# Fitting a nanobody to a Pseudomonas protease

A lone proline sits in a loop beside glutamine-rich strands on the target, a protease from Pseudomonas. The binder is a nanobody with binding loops CDR1, CDR2 and CDR3. All structures and binding effects described here are computed, not measured in a laboratory.

Target: MTPHTLSCKAALRLLATLTMFYGAMTMASSLRLADPSELVGHWQLQQAAQPGESCTLDLLQGSALGDGAECLSRWIGEAAVGWFPEPDGISITGREGSRVIFFSRQQEGLYEARLKSDGLIVLQRAAN

Starting binder: QVQLQESGGGLVQAGGSLRLSCTASGRTSSVNTVGWFRQAPGKDREFVAAILRVVGITDNAGSVKGRFTISRDNAKNTVYLQMNSLKPEDTAVYYCAATSLLVTRDPSLYDYWGQGTQVTVSS

Numbering is sequential along each chain. Swaps are always in the binder, and each variant builds on the running best.

## Variant 1

Problem: Will Thr99Arg and Val103Ile, in CDR3, let the modelled binder engage the target more strongly?

Solution: Yes, stronger binding is predicted, and both swaps are kept. The starting binder cannot be placed reliably. Now Ile103 touches target Pro51 and makes a backbone hydrogen bond to target Gln46, while Arg99 has no lasting contact. Either swap could be responsible.

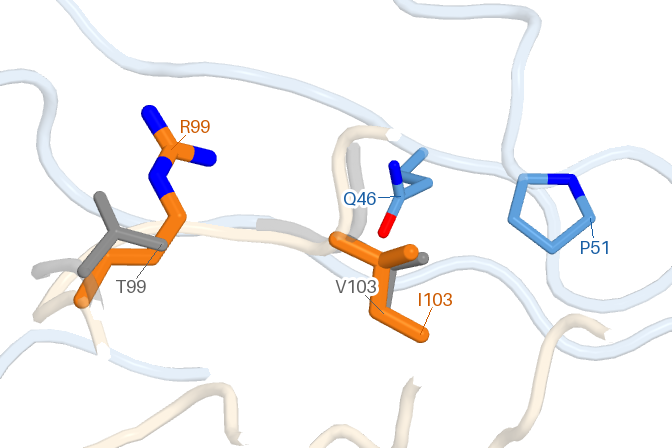
Val103Ile and Thr99Arg, with old side chains gray, new ones orange, and target Gln46 and Pro51 blue. Only one of the repeated predictions is pictured each time, with dashes for its possible hydrogen bonds; a bond that most other predictions lack is treated as absent in the text.

## Variant 2

Problem: Would weaker binding be predicted with Leu52Met in CDR2 and Leu101Gln in CDR3?

Solution: No, comparable binding is predicted, so the running best stands. Leu52 rests on target Val122, whereas Met52 only grazes the target, and binder Ile57 picks up that valine. Position 101 touches target Ala127 either way.

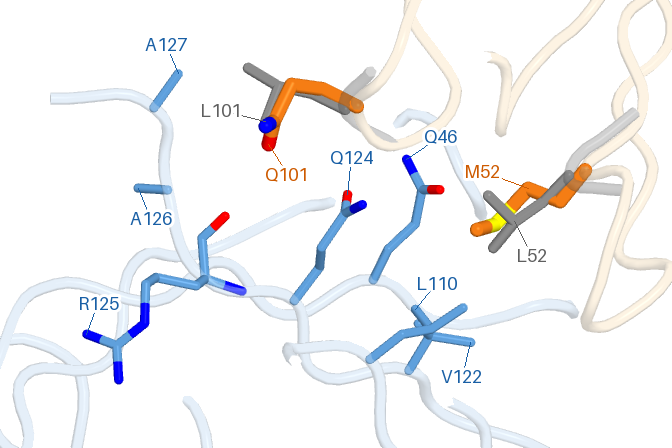
Leu101Gln and Leu52Met with target Gln46, Leu110, Val122 and Ala127.

## Variant 3

Problem: Is the binder worse after Ile57Leu in CDR2?

Solution: No, it is predicted to bind about the same, and the swap is set aside. Both side chains touch target Ala48, with leucine trading target Leu120 for Gln47 and Val122. Binder Val55 gains target Gln106 and Glu112. These equally sized hydrophobic residues seem interchangeable here.

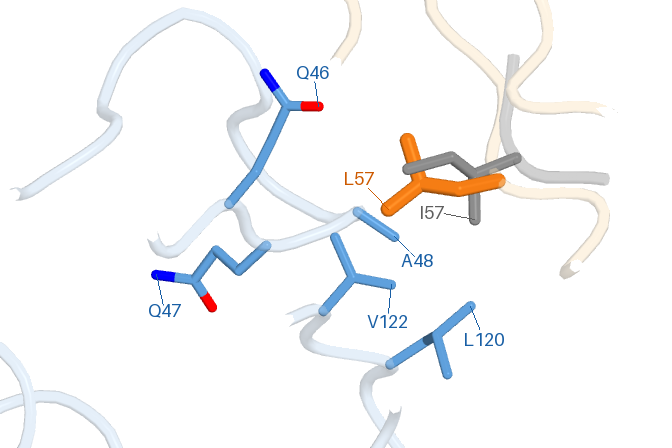
Ile57Leu with target Gln47, Ala48, Leu120 and Val122.

## Variant 4

Problem: Will Asp59Trp in CDR2 and Leu102Lys in CDR3 strengthen predicted binding?

Solution: No, predicted binding is far weaker, with no reliable placement. Beforehand, Asp59 touches target Pro51, and Leu102 nestles among target Gln44, Gln46, Val122 and Gln124. Added bulk at 59 or a buried charge at 102 could be the cause.

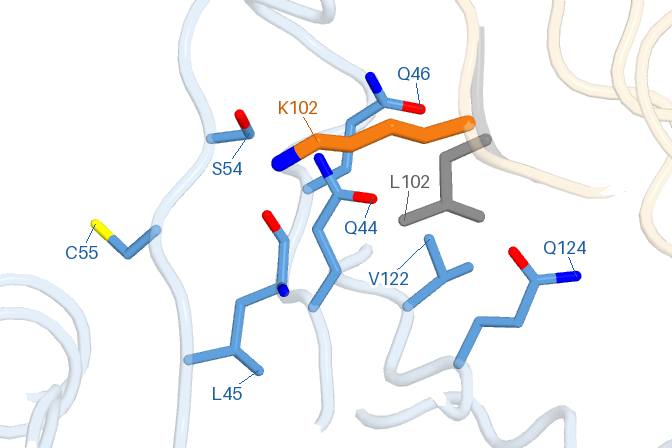
Leu102Lys overlaid on the earlier pose, with target Gln44, Gln46, Val122 and Gln124.

## Variant 5

Problem: Would one expect Leu102Thr alone to bind less well than the running best?

Solution: Yes, much weaker binding is expected. No dependable complex emerges. Threonine is shorter and more polar, and probably cannot replace leucine's packing against the target's glutamine side chains.

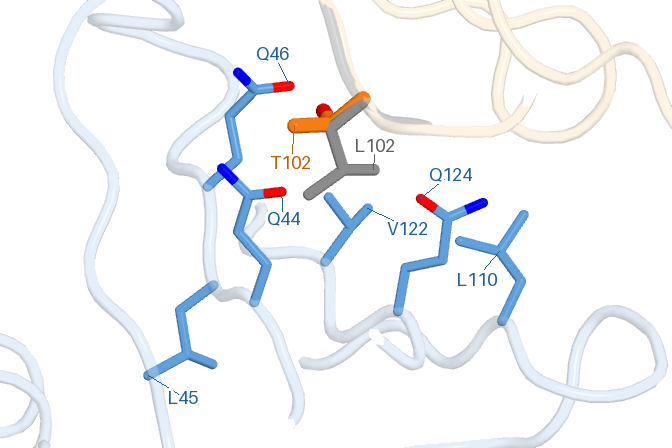
Leu102Thr overlaid on the earlier pose, with target Gln44, Gln46 and Gln124.

## Variant 6

Problem: Is the binder worse after Arg53Pro and Ile57Leu in CDR2?

Solution: No, it is predicted to bind better, and both swaps stay. Position 57 keeps target Ala48 and Leu120 and adds Gln46, Gln47, Pro51 and Val122. Binder Val55 gains target Gln106 and Glu112, while binder Leu102 loses target Val122. Position 53 has no steady contact before or after. Since Ile57Leu alone is neutral, proline apparently contributes, perhaps by stiffening the loop.

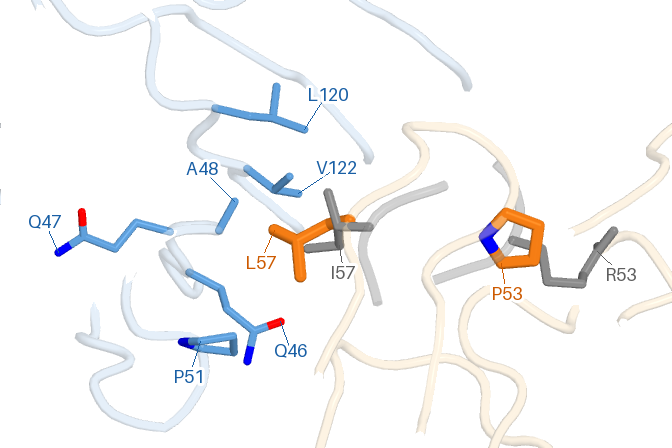
Ile57Leu and Arg53Pro with target Gln46, Gln47, Ala48, Pro51 and Val122.

## Variant 7

Problem: Will Leu101His in CDR3 tighten the binder's predicted hold?

Solution: No, the modelled hold is weaker. Leucine and histidine both lie against target Ala127, so the contacts do not explain the loss.

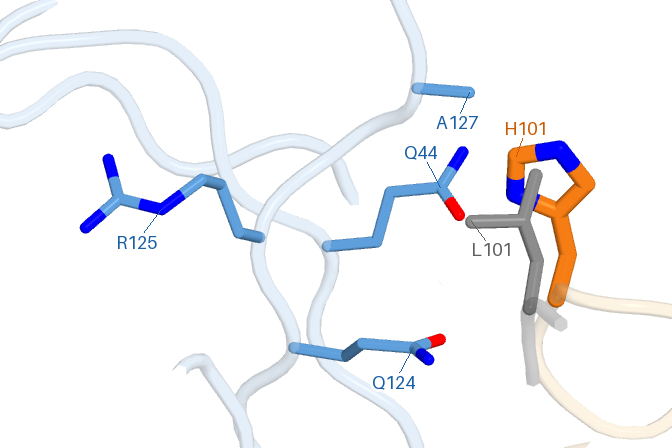
Leu101His with target Gln124 and Ala127.

## Variant 8

Problem: Would poorer binding be expected with Asp59Asn and Ile103Leu?

Solution: Yes, far poorer binding is expected. In the running best, Asp59 touches target Pro51 and the Ile103 backbone bonds to target Gln46, but the variant cannot be placed confidently. Lost charge or altered branching may matter, however conservative the swaps look.

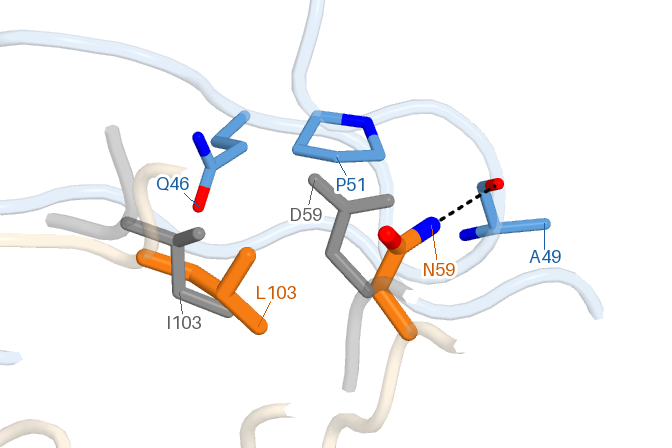
Ile103Leu and Asp59Asn with target Gln46 and Pro51.

## Variant 9

Problem: Is the binder worse after Leu101Gln?

Solution: No, it is computed to bind better, and the swap is kept. Gln101 retains leucine's contact with target Ala127 and adds a hydrogen bond to that residue's backbone. An amide plausibly suits the exposed backbone near the target's chain end.

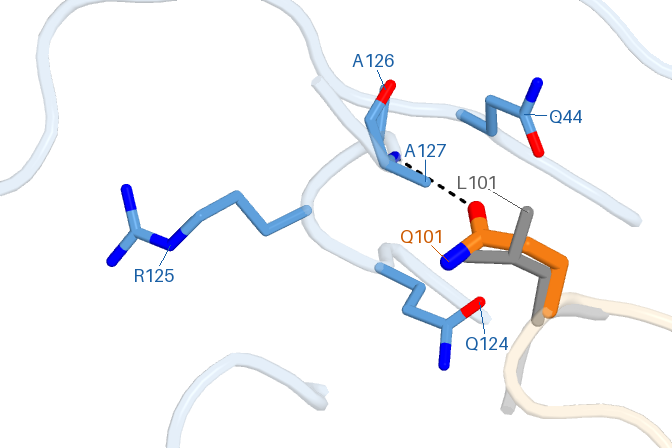
Leu101Gln with target Gln124, Ala126 and Ala127.

## Variant 10

Problem: Will Ser100Asp and Ile103Thr, in CDR3, make the modelled binder engage more strongly?

Solution: No, less strongly, by prediction. Positions 100 and 103 keep their backbone bonds to target Gln124 and Gln46, and Thr103 adds another hydrogen bond to the latter. However, binder Val55 loses target Val122, and binder Leu57 loses target Gln47 and Pro51. Lost packing may outweigh the new bond.

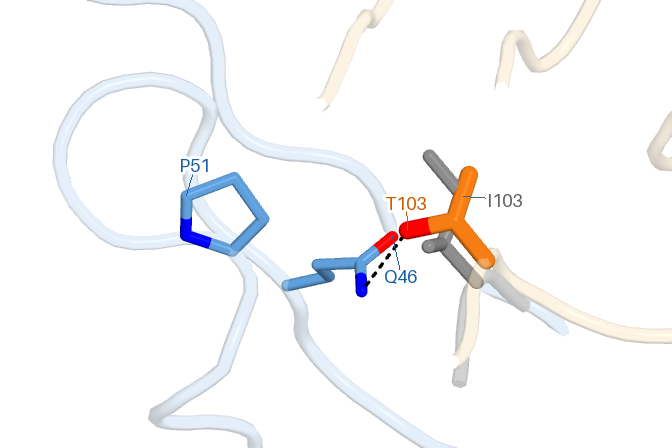
Ile103Thr with target Gln46 and Pro51.

## Variant 11

Problem: Would one expect Val54Leu in CDR2 with Leu102Thr to weaken binding?

Solution: Yes, a large loss is expected. Beforehand, Val54 touches target Leu110 and Leu102 sits among the target's glutamines; afterwards, placement is uncertain. Leu102Thr is damaging alone, so this says little about Val54Leu.

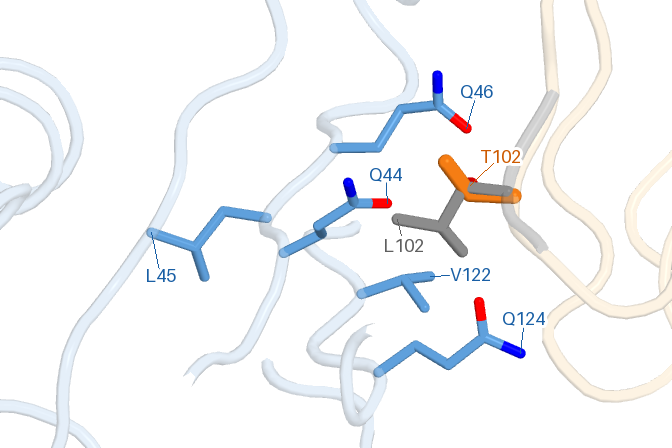
Leu102Thr overlaid on the earlier pose, with target Gln44, Gln46 and Gln124.

## Variant 12

Problem: Is the binder worse after Leu52Met?

Solution: No, predicted binding improves, and Met52 is carried forward. Like leucine, it rests on target Val122. Binder Val55 gains target Leu110, while binder Leu57 loses target Pro51. Flexible methionine may let CDR2 settle differently. Met52 and Gln101 bring no gain in variant 2, so their benefit seems to depend on Pro53, Leu57 or both.

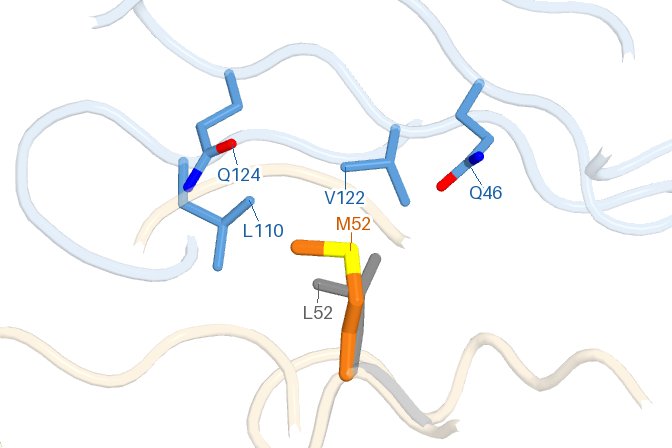
Leu52Met with target Leu110 and Val122.

## Variant 13

Problem: Will Leu57Thr give a stronger modelled grip?

Solution: No, the predicted grip is far weaker, with no trustworthy pose. Leu57 spans target Gln46, Gln47, Ala48 and Val122, a patch that small, polar threonine probably cannot cover.

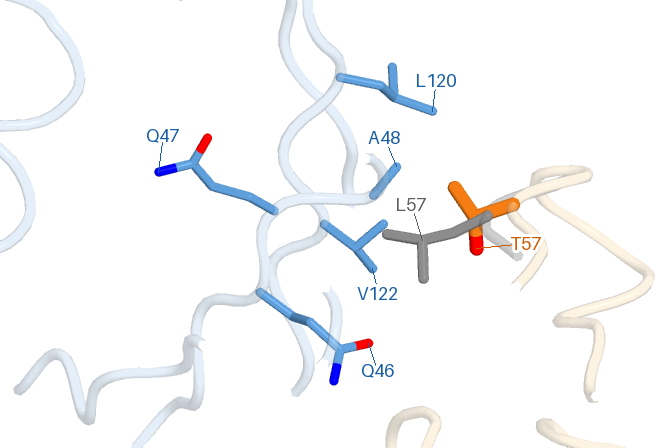
Leu57Thr with target Gln46, Gln47, Ala48 and Val122.

## Variant 14

Problem: Would weaker binding be predicted with Gln101Glu and Leu102Val?

Solution: Yes, much weaker binding is predicted. Glu101 keeps the bond to target Ala127 and adds contact with target Gln44. Val102 loses target Leu45 and Gln124, and its backbone bond shifts from target Gln124 to Gln44. Valine's shorter reach is a likely cause, though the new charge may contribute.

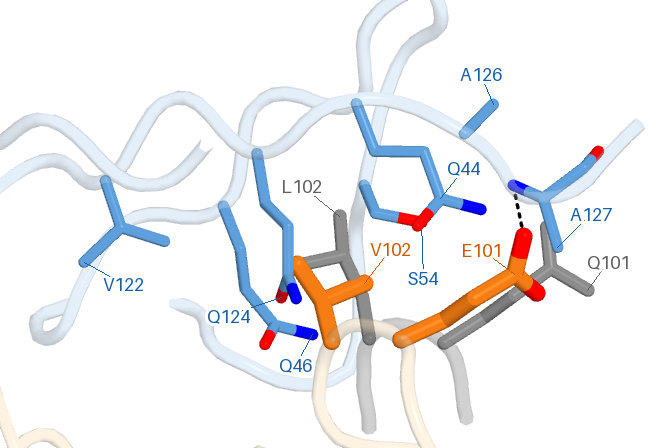
Leu102Val and Gln101Glu with target Gln44, Gln46, Gln124 and Ala127.

## Variant 15

Problem: Is the binder worse after Asn32His in CDR1 and Leu57Ser?

Solution: Yes, it is predicted to bind far worse, and its position becomes uncertain. Asn32 hydrogen-bonds to target Gln107, which histidine may not reproduce, and serine lacks leucine's hydrophobic bulk. The two effects cannot be separated.

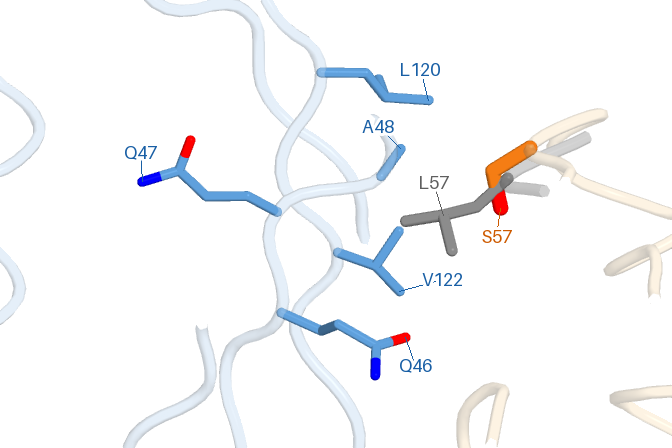
Leu57Ser with target Gln46, Gln47, Ala48 and Val122.

## Variant 16

Problem: Will Asp59Glu let the modelled binder engage more strongly?

Solution: No, computed binding is weaker. The longer Glu59 keeps target Pro51 and adds a hydrogen bond to the backbone of target Gly52, while binder Leu57 gains target Leu120. These added contacts leave the decline unexplained.

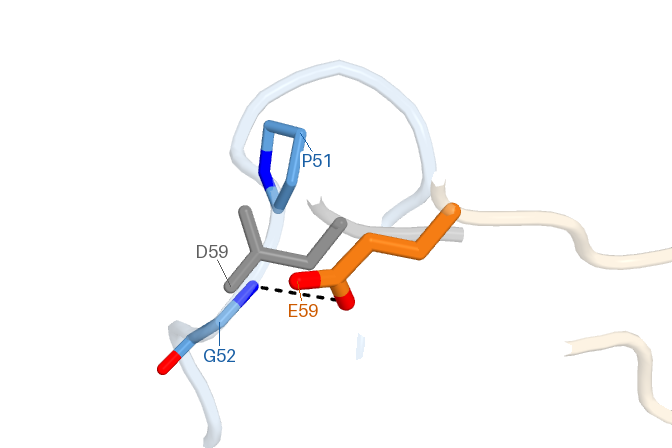
Asp59Glu with target Pro51 and Gly52.

## Variant 17

Problem: Would one expect Leu57Ala with Gln101Arg to bind less well?

Solution: Yes, far weaker binding is expected. Ala57 retains only target Ala48, and binder Val55 loses target Val122. Arg101 touches target Gln124, Ala126 and Ala127, bonding to the backbone of target Arg125 instead of Ala127. Lost CDR2 packing may dominate, although arginine is not tested alone.

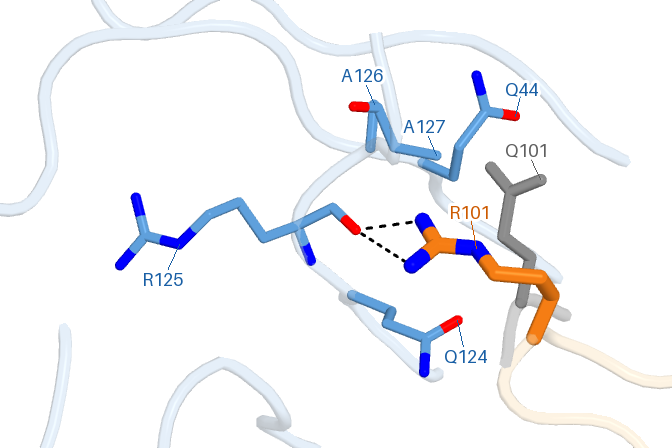
Gln101Arg with target Gln124, Arg125, Ala126 and Ala127.

## Variant 18

Problem: Is the binder worse after Leu57Val?

Solution: Yes, modelled binding is far worse. Val57 keeps target Ala48 but loses Gln46, Gln47 and Val122. Target Val122 also parts from binder Val55 and meets binder Leu102. Hydrophobic character without sufficient reach appears inadequate here.

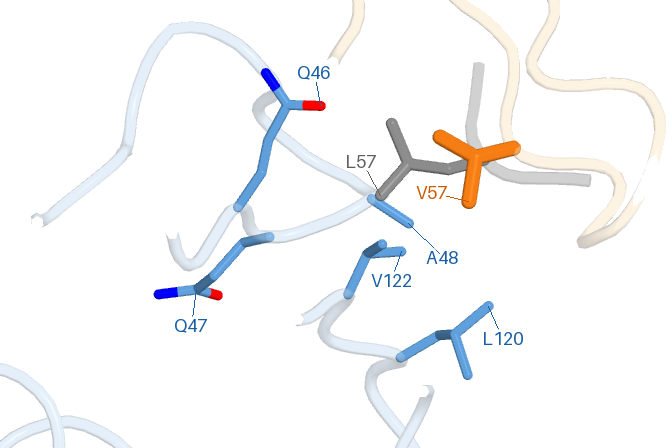
Leu57Val with target Gln46, Gln47, Ala48 and Val122.

## The final design

The overall best is variant 12, predicted to bind far better than the start, with a confidently modelled interface. It carries Leu52Met, Arg53Pro, Ile57Leu, Thr99Arg, Leu101Gln and Val103Ile.

Final binder: QVQLQESGGGLVQAGGSLRLSCTASGRTSSVNTVGWFRQAPGKDREFVAAIMPVVGLTDNAGSVKGRFTISRDNAKNTVYLQMNSLKPEDTAVYYCAARSQLITRDPSLYDYWGQGTQVTVSS

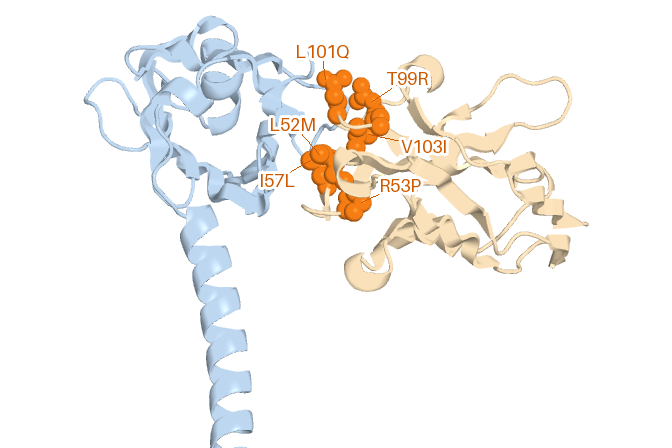
The whole complex, with the target pale blue, the binder pale orange and changed side chains as orange spheres.

## What this target wants

The predictions favor two leucine anchors on the binder: Leu102 among target Gln44, Leu45, Gln46 and Gln124, and Leu57 across target Gln46, Gln47, Ala48 and Val122. Binder Met52, Val54 and Val55 add hydrophobic cover over target Leu110 and Val122, with Pro53 perhaps shaping their loop.

Hydrogen bonds complete the modelled interface. The binder's backbone at 100, 102 and 103 holds target Gln124 and Gln46, while binder Asn32 and Gln101, both neutral amides, reach target Gln107 and Ala127.

The predictions favor keeping binder Asp59 and, less certainly, Ile103. They disfavor smaller or polar residues at either anchor, histidine at 101 and glutamate at 59, and they do not reward every extra hydrogen bond.